# Mutations in a minibinder designed against a dehydrogenase E2 component

The target was the dihydrolipoamide acyltransferase (E2) component of a pyruvate/2-oxoglutarate dehydrogenase complex, possibly a single domain of it.

Target sequence: MILVKTEAGQQVLKDRSVPLSPRQRTAFILFDGKRSVDEVLASGTGIGREEIDQMVELGLLGPVAASKPAAPAPARAPVSEAPAAPAAASKAPAAPKPAEPAPPSGRSRQQRYKDAYPIATQLTGSLGLMGFRLNLQVEGTTSYEDLVALAPKIRAAVGAEKAAALDKALKD

Starting binder sequence: SFFMDEFARILGEAEDDEEIARELRRLFRRIRREKGLSKSDAIRMILRWINRFLDRFPEYADRLDFMIDVLYEISNQ

Co-folded model of the target and the binder:
């Protein structure tokens, strides 16, 4: 379903007459008549379906079809029939085997990654705002190779002295 | 992207709301020019950053909220 801001919604956003959270306000701006609810939910804004439904119920958002004649049957790719699958549950990318590390190894790449990941997270998390992009990159790694690829950037950001523990965890 | 680093600099270093608004509009224009994005796509990119910073740095919520106001104004122009 494609939603658009109503006139009432635009007035509320402008004068703040209805209290919306900052996250709701960001998602609300995204509804420009060209994006579906599913696209906004997938946008990474952190807003949930319930919050969008609340804004619709308050009259701040409305379907695009409501502002024009009944749409023809084929509403272009409407259906993520995939429906909504039980959204919250699906966010785990199901790495089925990671908990049972099959690869037998001494100081394996997996063990080195396990040891290095918290060090890298802590180092980049201590950088504050200016290190947040790098911190997000570290958090998004899934393997030893990913983290090794980031190590030079981490070293440049925190300095060689602080990065020494990370380098040791990756190499020993 | 490197633009996210500039966003972070604005968020942390601006002295007042006027500087925030000026620097954010400048960043928006750079993003559009350098990435060739439409107005709405550039706004979407920045809004996603705002929400990620809200999640990690709630102490900046007031500044981030003001940045949302600036982006709303841009969206209406």
């Amino acid at each position: 379903m494609i939603l658009v801001k109503t006139e009432a919604g635009q007035q509320v956003l402008k004068d703040r007459s209805v209290p919306l959270s900052p996250r709701q306000r960001t998602a609300f701006i995204l509804f420009d008549g060209k994006r579906s609810v599913d696209e906004v939910l997938a946008s990474g804004t952190g807003i949930g379906r319930e919050e969008i439904d609340q804004m619709v119920e308050l009259g701040l958002l409305g379907p695009v079809a409501a502002s024009k004649p009944a749409a023809p049957a084929p509403a272009r790719a409407p259906v993520s029939e995939a429906p909504a699958a039980p959204a919250a549950a699906s966010k785990a990318p199901a790495a089925p085997k990671p908990a049972e590390p099959a690869p037998p190894s001494g100081r394996s790449r997996q063990q080195r990654y396990k040891d290095a990941y918290p060090i890298a997270t802590q180092l980049t998390g201590s950088l504050g705002l200016m290190g947040f992009r790098l911190n997000l990159q570290v958090e998004g790694t899934t393997s030893y190779e990913d983290l090794v690829a980031l190590a030079p950037k981490i070293r440049a950001a925190v300095g060689a002295e602080k990065a020494a523990a990370l380098d040791k965890a990756l190499k020993d | 992207s490197f633009f996210m680093d500039e966003f972070a600099r604005i968020l942390g270093e601006a002295e007042d709301d006027e500087e925030i608004a000026r620097e954010l509009r400048r960043l928006f224009r750079r993003i559009r020019r350098e990435k060739g994005l439409s107005k709405s796509d550039a706004i979407r990119m920045i809004l996603r950053w705002i929400n990620r910073f809200l999640d990690r740095f709630p102490e900046y919520a007031d500044r981030l909220d003001f940045m949302i106001d600036v982006l709303y104004e841009i969206s209406n122009q």

All structures and effects on binding described here were computed predictions, not measurements.

1. After mutation of D to E at position 65, in binder helix 4, the predicted affinity was higher. D65 had formed salt bridges with target R16 and R25. E65 gave up R16 but kept the R25 bridge, hydrogen-bonded to R25 through its own backbone, and packed against target P22. The extra methylene probably added packing while preserving a useful charge. This candidate became the parent sequence.

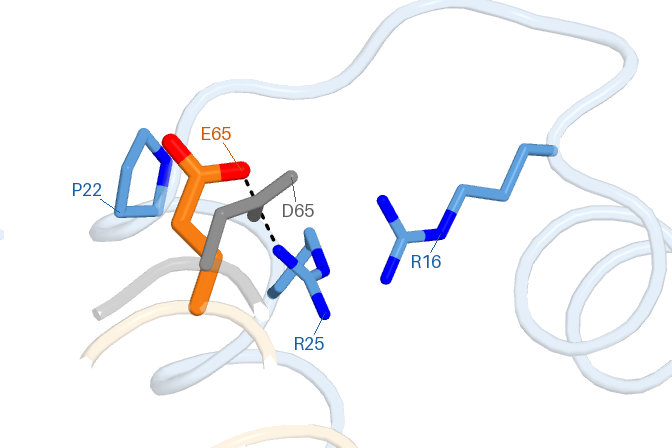
D to E at position 65, with the old side chain gray, the new one orange, and target R16, P22 and R25 blue. These views use one predicted model apiece and draw its polar contacts as dashes; some don't hold up in repeat predictions, and the text doesn't count them.

2. Calculations indicated that I to Y at position 68 with S to M at position 75 strongly disfavored complex formation. In helix 4, Y68 added target I29 to its contacts with P22 and R25, and M75 reached target I29 and D32, where serine had only grazed I29. Binder R52 and R56, however, lost contact with target F132 and G125, respectively. The added bulk may have shifted the binder, and the parent sequence was kept.

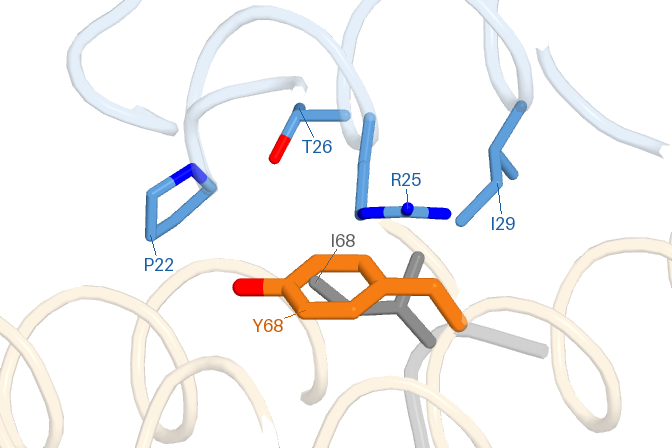
I to Y at position 68 near target P22, R25, T26 and I29, with the old binder laid onto the new pose.

3. Changing D to S at position 55 and F to M at position 57 made the predicted hold on the target much looser. No reliable binding arrangement emerged. In the parent sequence, D55 of helix 3 had paired with target R23, and F57 of the following loop had rested on target G128, L129 and F132. Losing the charge, the aromatic ring or both could have been responsible. Neither mutation was retained.

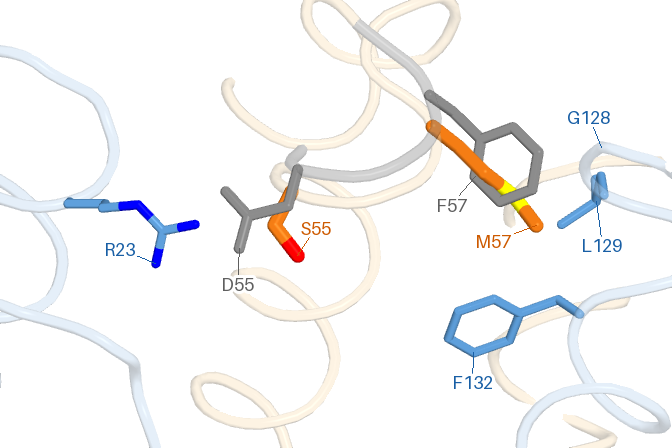
D to S at position 55 and F to M at position 57, with target R23, G128, L129 and F132.

4. L to K at position 47 with D to T at position 55, both in helix 3, was expected to weaken binding greatly. The candidate could not be placed on the target with confidence and was dropped. Lysine put a charge where leucine had covered target T26, I29 and L30, and threonine could not form the salt bridge to target R23. Either might have been costly.

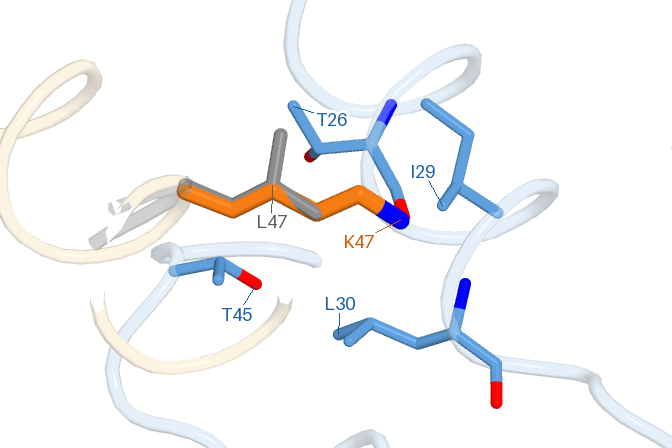
L to K at position 47 near target T26, I29, L30 and T45, with the candidate laid onto the earlier design's pose.

5. Taken alone, Y to F at position 72 gave a candidate predicted to bind less tightly than the parent sequence. Without its hydroxyl, this helix 4 ring still touched target L13 and I29 but no longer F28, and binder M4 lost target F132. The reduced packing may have explained the decline, and the mutation was not adopted.

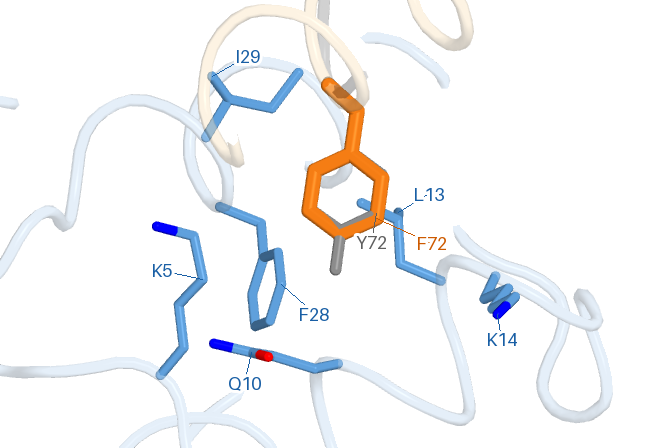
Y to F at position 72, with target Q10, L13, K14, F28 and I29.

6. Against the parent sequence, the candidate with R to E at position 44 and L to H at position 47 was modelled as a far weaker binder. It had no dependable placement and was discarded. Glutamate might have been expected to suit nearby target R35 better than arginine did. Both mutations, however, changed helix 3 residues that had packed against target L30, and their separate effects were unknown.

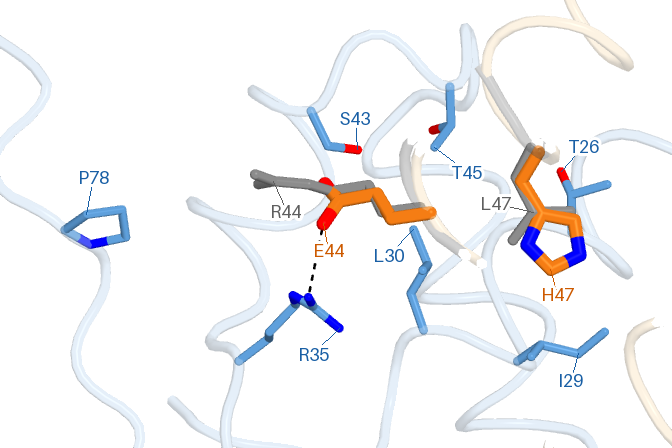
R to E at position 44 and L to H at position 47, with target T26, I29, L30 and R35.

7. After mutation of S to Q at position 40 and N to L at position 51, both in helix 3, the predicted affinity was much lower. Q40 touched target D32 but lacked the hydrogen bond from the residue 40 backbone to target R35. Whereas N51 had packed on target T45, L51 also met P22, R23, T26 and I47. Lost hydrogen bonding or crowding may have outweighed the wider contact, and the parent sequence stood.

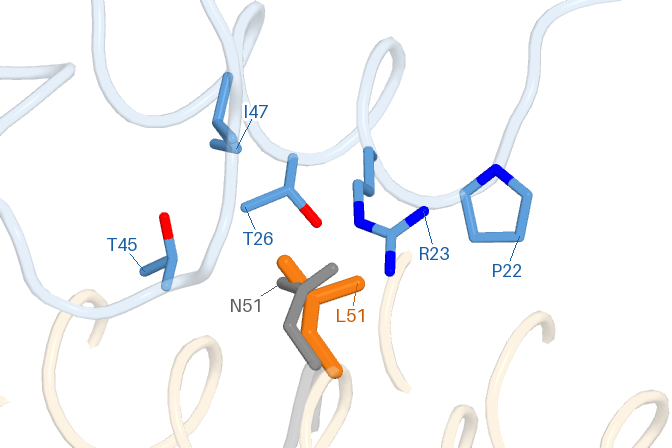
N to L at position 51, with target P22, R23, T26, T45 and I47.

8. Calculations indicated that D to S at position 69 strongly disfavored complex formation. D69, in helix 4, had formed salt bridges with target R16 and R25, whereas the short, neutral serine made no lasting contact. Binder Y72 also slipped off target F28. The acid appeared to anchor this helix to the arginines, and it was kept.

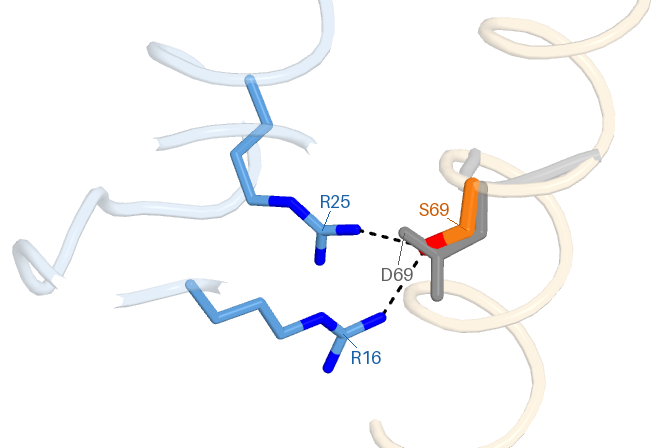
D to S at position 69, with target R16 and R25.

9. Changing R to L at position 44 tightened the predicted hold on the target. Both side chains packed against target L30, but arginine had also brought a positive charge close to target R35. Leucine presumably relieved that repulsion while supplying a suitable nonpolar surface. This candidate became the parent sequence.

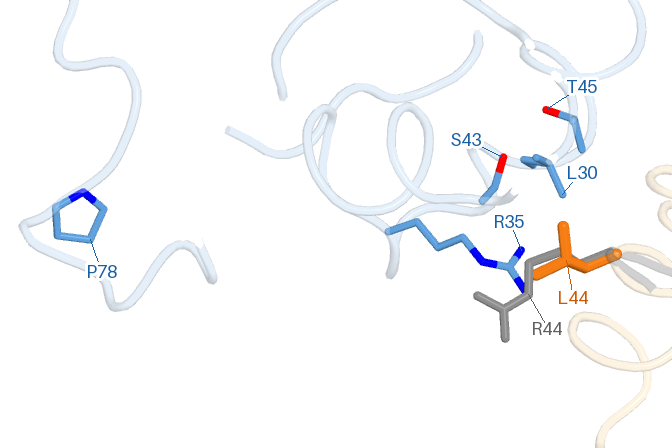
R to L at position 44, with target L30, R35, S43 and T45.

10. L to S at position 47 with Y to F at position 72 was expected to strengthen binding. S47 kept target T26 but gave up I29 and L30, while F72 added target Q10 and K14 to L13, F28 and I29. Binder S40 gained hydrogen bonds to target D32 and R35, and binder L44 reached target S43. The smaller residue at 47 may have let the helices settle closer. Because F72 had been unfavorable in candidate 5, its effect seemed to depend on its surroundings, and neither mutation could be credited alone. Both entered the parent sequence.

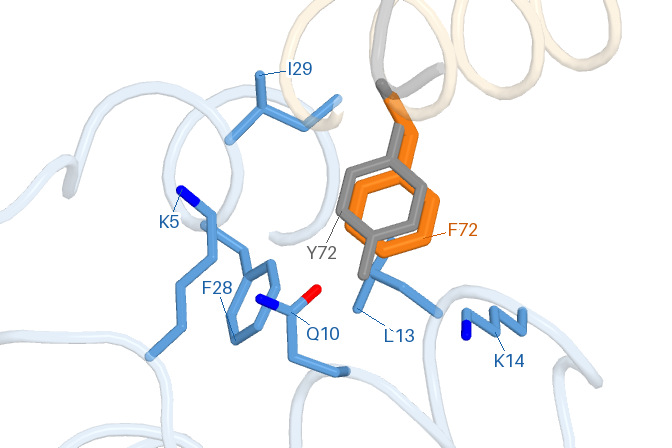
Y to F at position 72, with target Q10, L13, K14, F28 and I29.

11. On its own, Y to M at position 60 gave a candidate predicted to bind much less tightly than the parent sequence. The tyrosine, in the loop before helix 4, had lain against target L129, but methionine found no stable partner. Binder A8 also lost L129, and binder S1 and M4 lost contacts with target R133. The ring probably helped to position helix 1 as well, and it was retained.

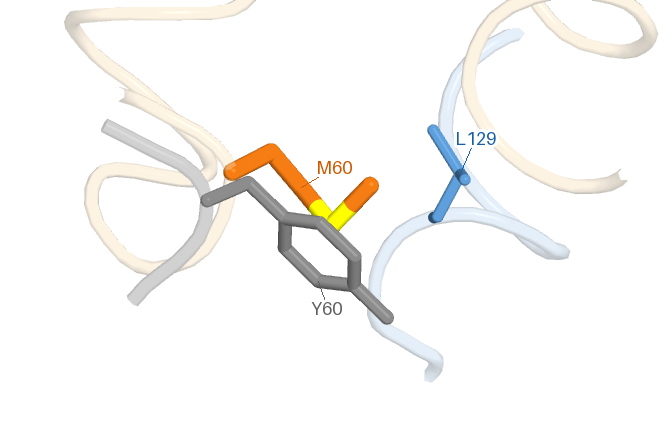
Y to M at position 60, with target L129.

12. Relative to the parent sequence, the candidate with A to M at position 8, in helix 1, was modelled as a weaker binder. Methionine kept alanine's contact with target L129 and extended to F132, but binder M4 lost target F132 and R133. The longer side chain apparently competed with its neighbor, so alanine stayed.

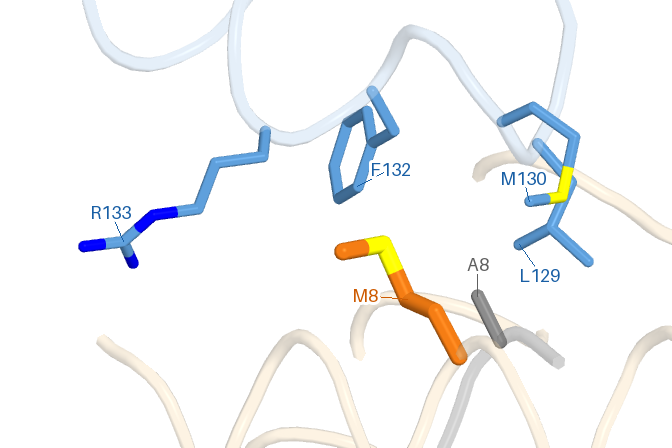
A to M at position 8, with target L129, M130, F132 and R133.

13. After mutation of F to Y at position 57, the predicted affinity was lower. Tyrosine held target F132 but lost G128 and L129, and binder S1 and M4 lost contacts with target R133. The added hydroxyl probably fitted this largely nonpolar patch poorly. The parent sequence was unchanged.

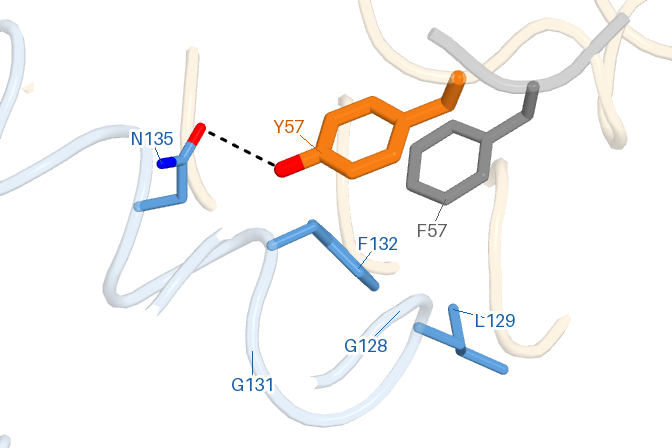
F to Y at position 57, with target G128, L129 and F132.

14. Calculations indicated that E to L at position 65 with F to M at position 72 disfavored complex formation. L65 still packed on target P22 but could not form the salt bridge to R25. M72 kept target Q10, F28 and I29 while exchanging L13 and K14 for K5. Either loss could have mattered, and neither mutation was carried forward.

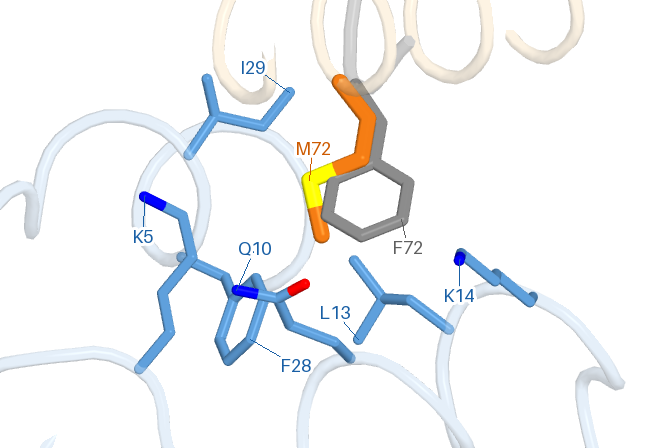
F to M at position 72, with target K5, Q10, L13, K14, F28 and I29.

15. Changing F to V at position 72 loosened the predicted hold on the target. Valine touched target L13 and I29 but fell short of Q10, K14 and F28. It was probably too small to fill the site, and phenylalanine remained.

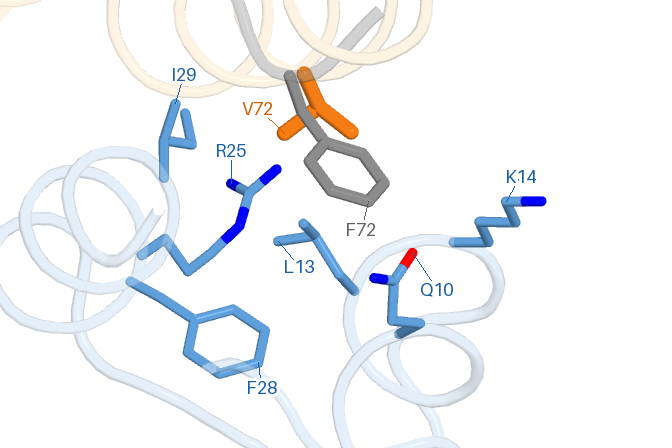
F to V at position 72, with target Q10, L13, K14, F28 and I29.

16. S to K at position 47 with R to L at position 48 was expected to weaken binding greatly. The binder adopted a different arrangement, in which K47 left target T26 for F132, N135 and L136 and formed a salt bridge with E139. L48 merely brushed target L136, whereas R48 had hydrogen-bonded to the backbone of target S43. The new contacts apparently did not compensate for the original fit, and the candidate was dropped.

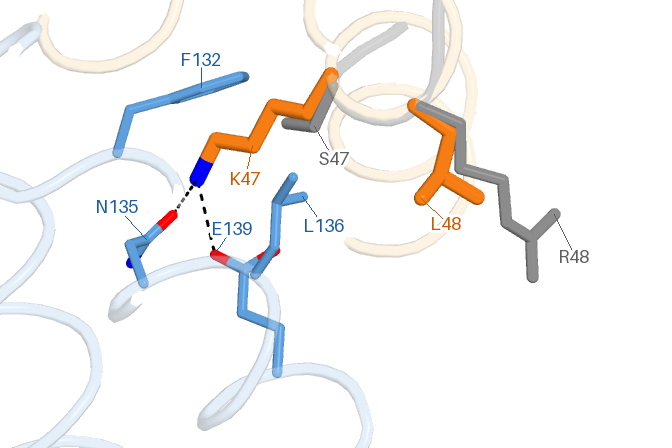
S to K at position 47 and R to L at position 48 near target F132, N135, L136 and E139, with the old binder laid onto the new pose.

17. Taken alone, S to Q at position 47 gave a candidate predicted to bind far less tightly than the parent sequence. Glutamine kept the contact with target T26 and added a hydrogen bond to its backbone. However, binder S40 lost its bond to target D32 and its backbone bond to R35, and binder F72 lost target F28. The longer polar side chain may have held the surfaces apart, and serine was kept.

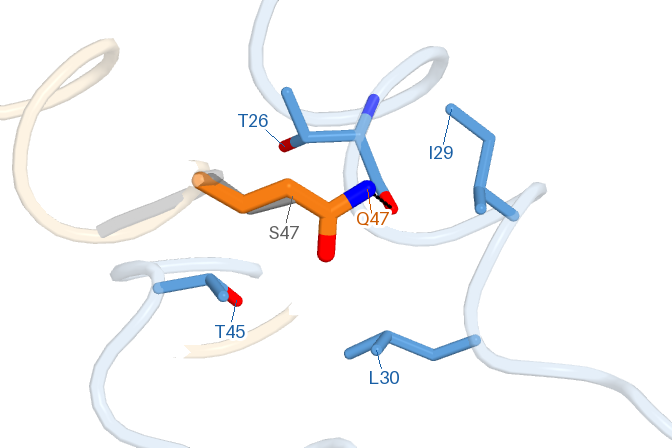
S to Q at position 47, with target T26, I29, L30 and T45.

The best design overall was candidate 10, which carried R to L at position 44, L to S at 47, D to E at 65 and Y to F at 72. Its interface was modelled with confidence, and it was predicted to bind far better than the starting binder.

Final binder sequence: SFFMDEFARILGEAEDDEEIARELRRLFRRIRREKGLSKSDAILMISRWINRFLDRFPEYADRLEFMIDVLFEISNQ

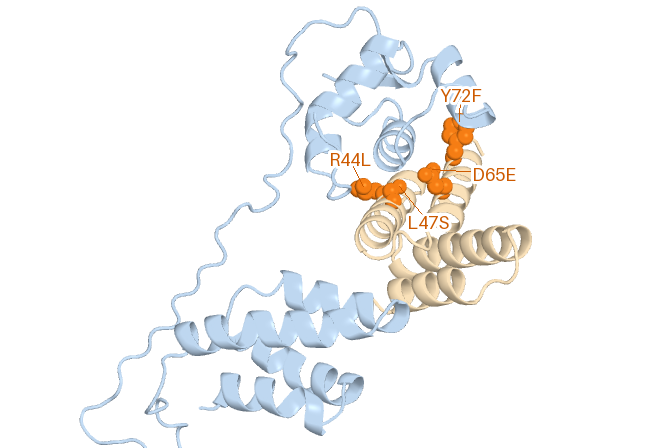
The final complex, with the target pale blue, the binder pale orange, and side chains that differ from the start shown as orange spheres.

The predictions favored a binder that met the target's arginines with acids and its nonpolar patches with well-fitted side chains. Binder D69, facing target R16 and R25, had the clearest support among the acids. Binder E65 was preferred to aspartate beside target R25 and P22, while binder D55 at target R23 was only ever replaced alongside other mutations. Around target L129 and F132, the predictions favored binder F57 and Y60, with a small alanine at 8 leaving room for M4. Along helix 3, they favored leucine at 44 against target L30 and serine at 47 against target T26. In that setting, phenylalanine at 72 covered target Q10, L13, K14, F28 and I29.

The changes to avoid, by these predictions, were a positive charge at binder position 44 near target R35, a long polar residue at 47, a hydroxyl on the ring at 57, and loss of the acid at 69 or the rings at 60 and 72. Enlarging a side chain to add local contacts was often unfavorable when contacts elsewhere were lost.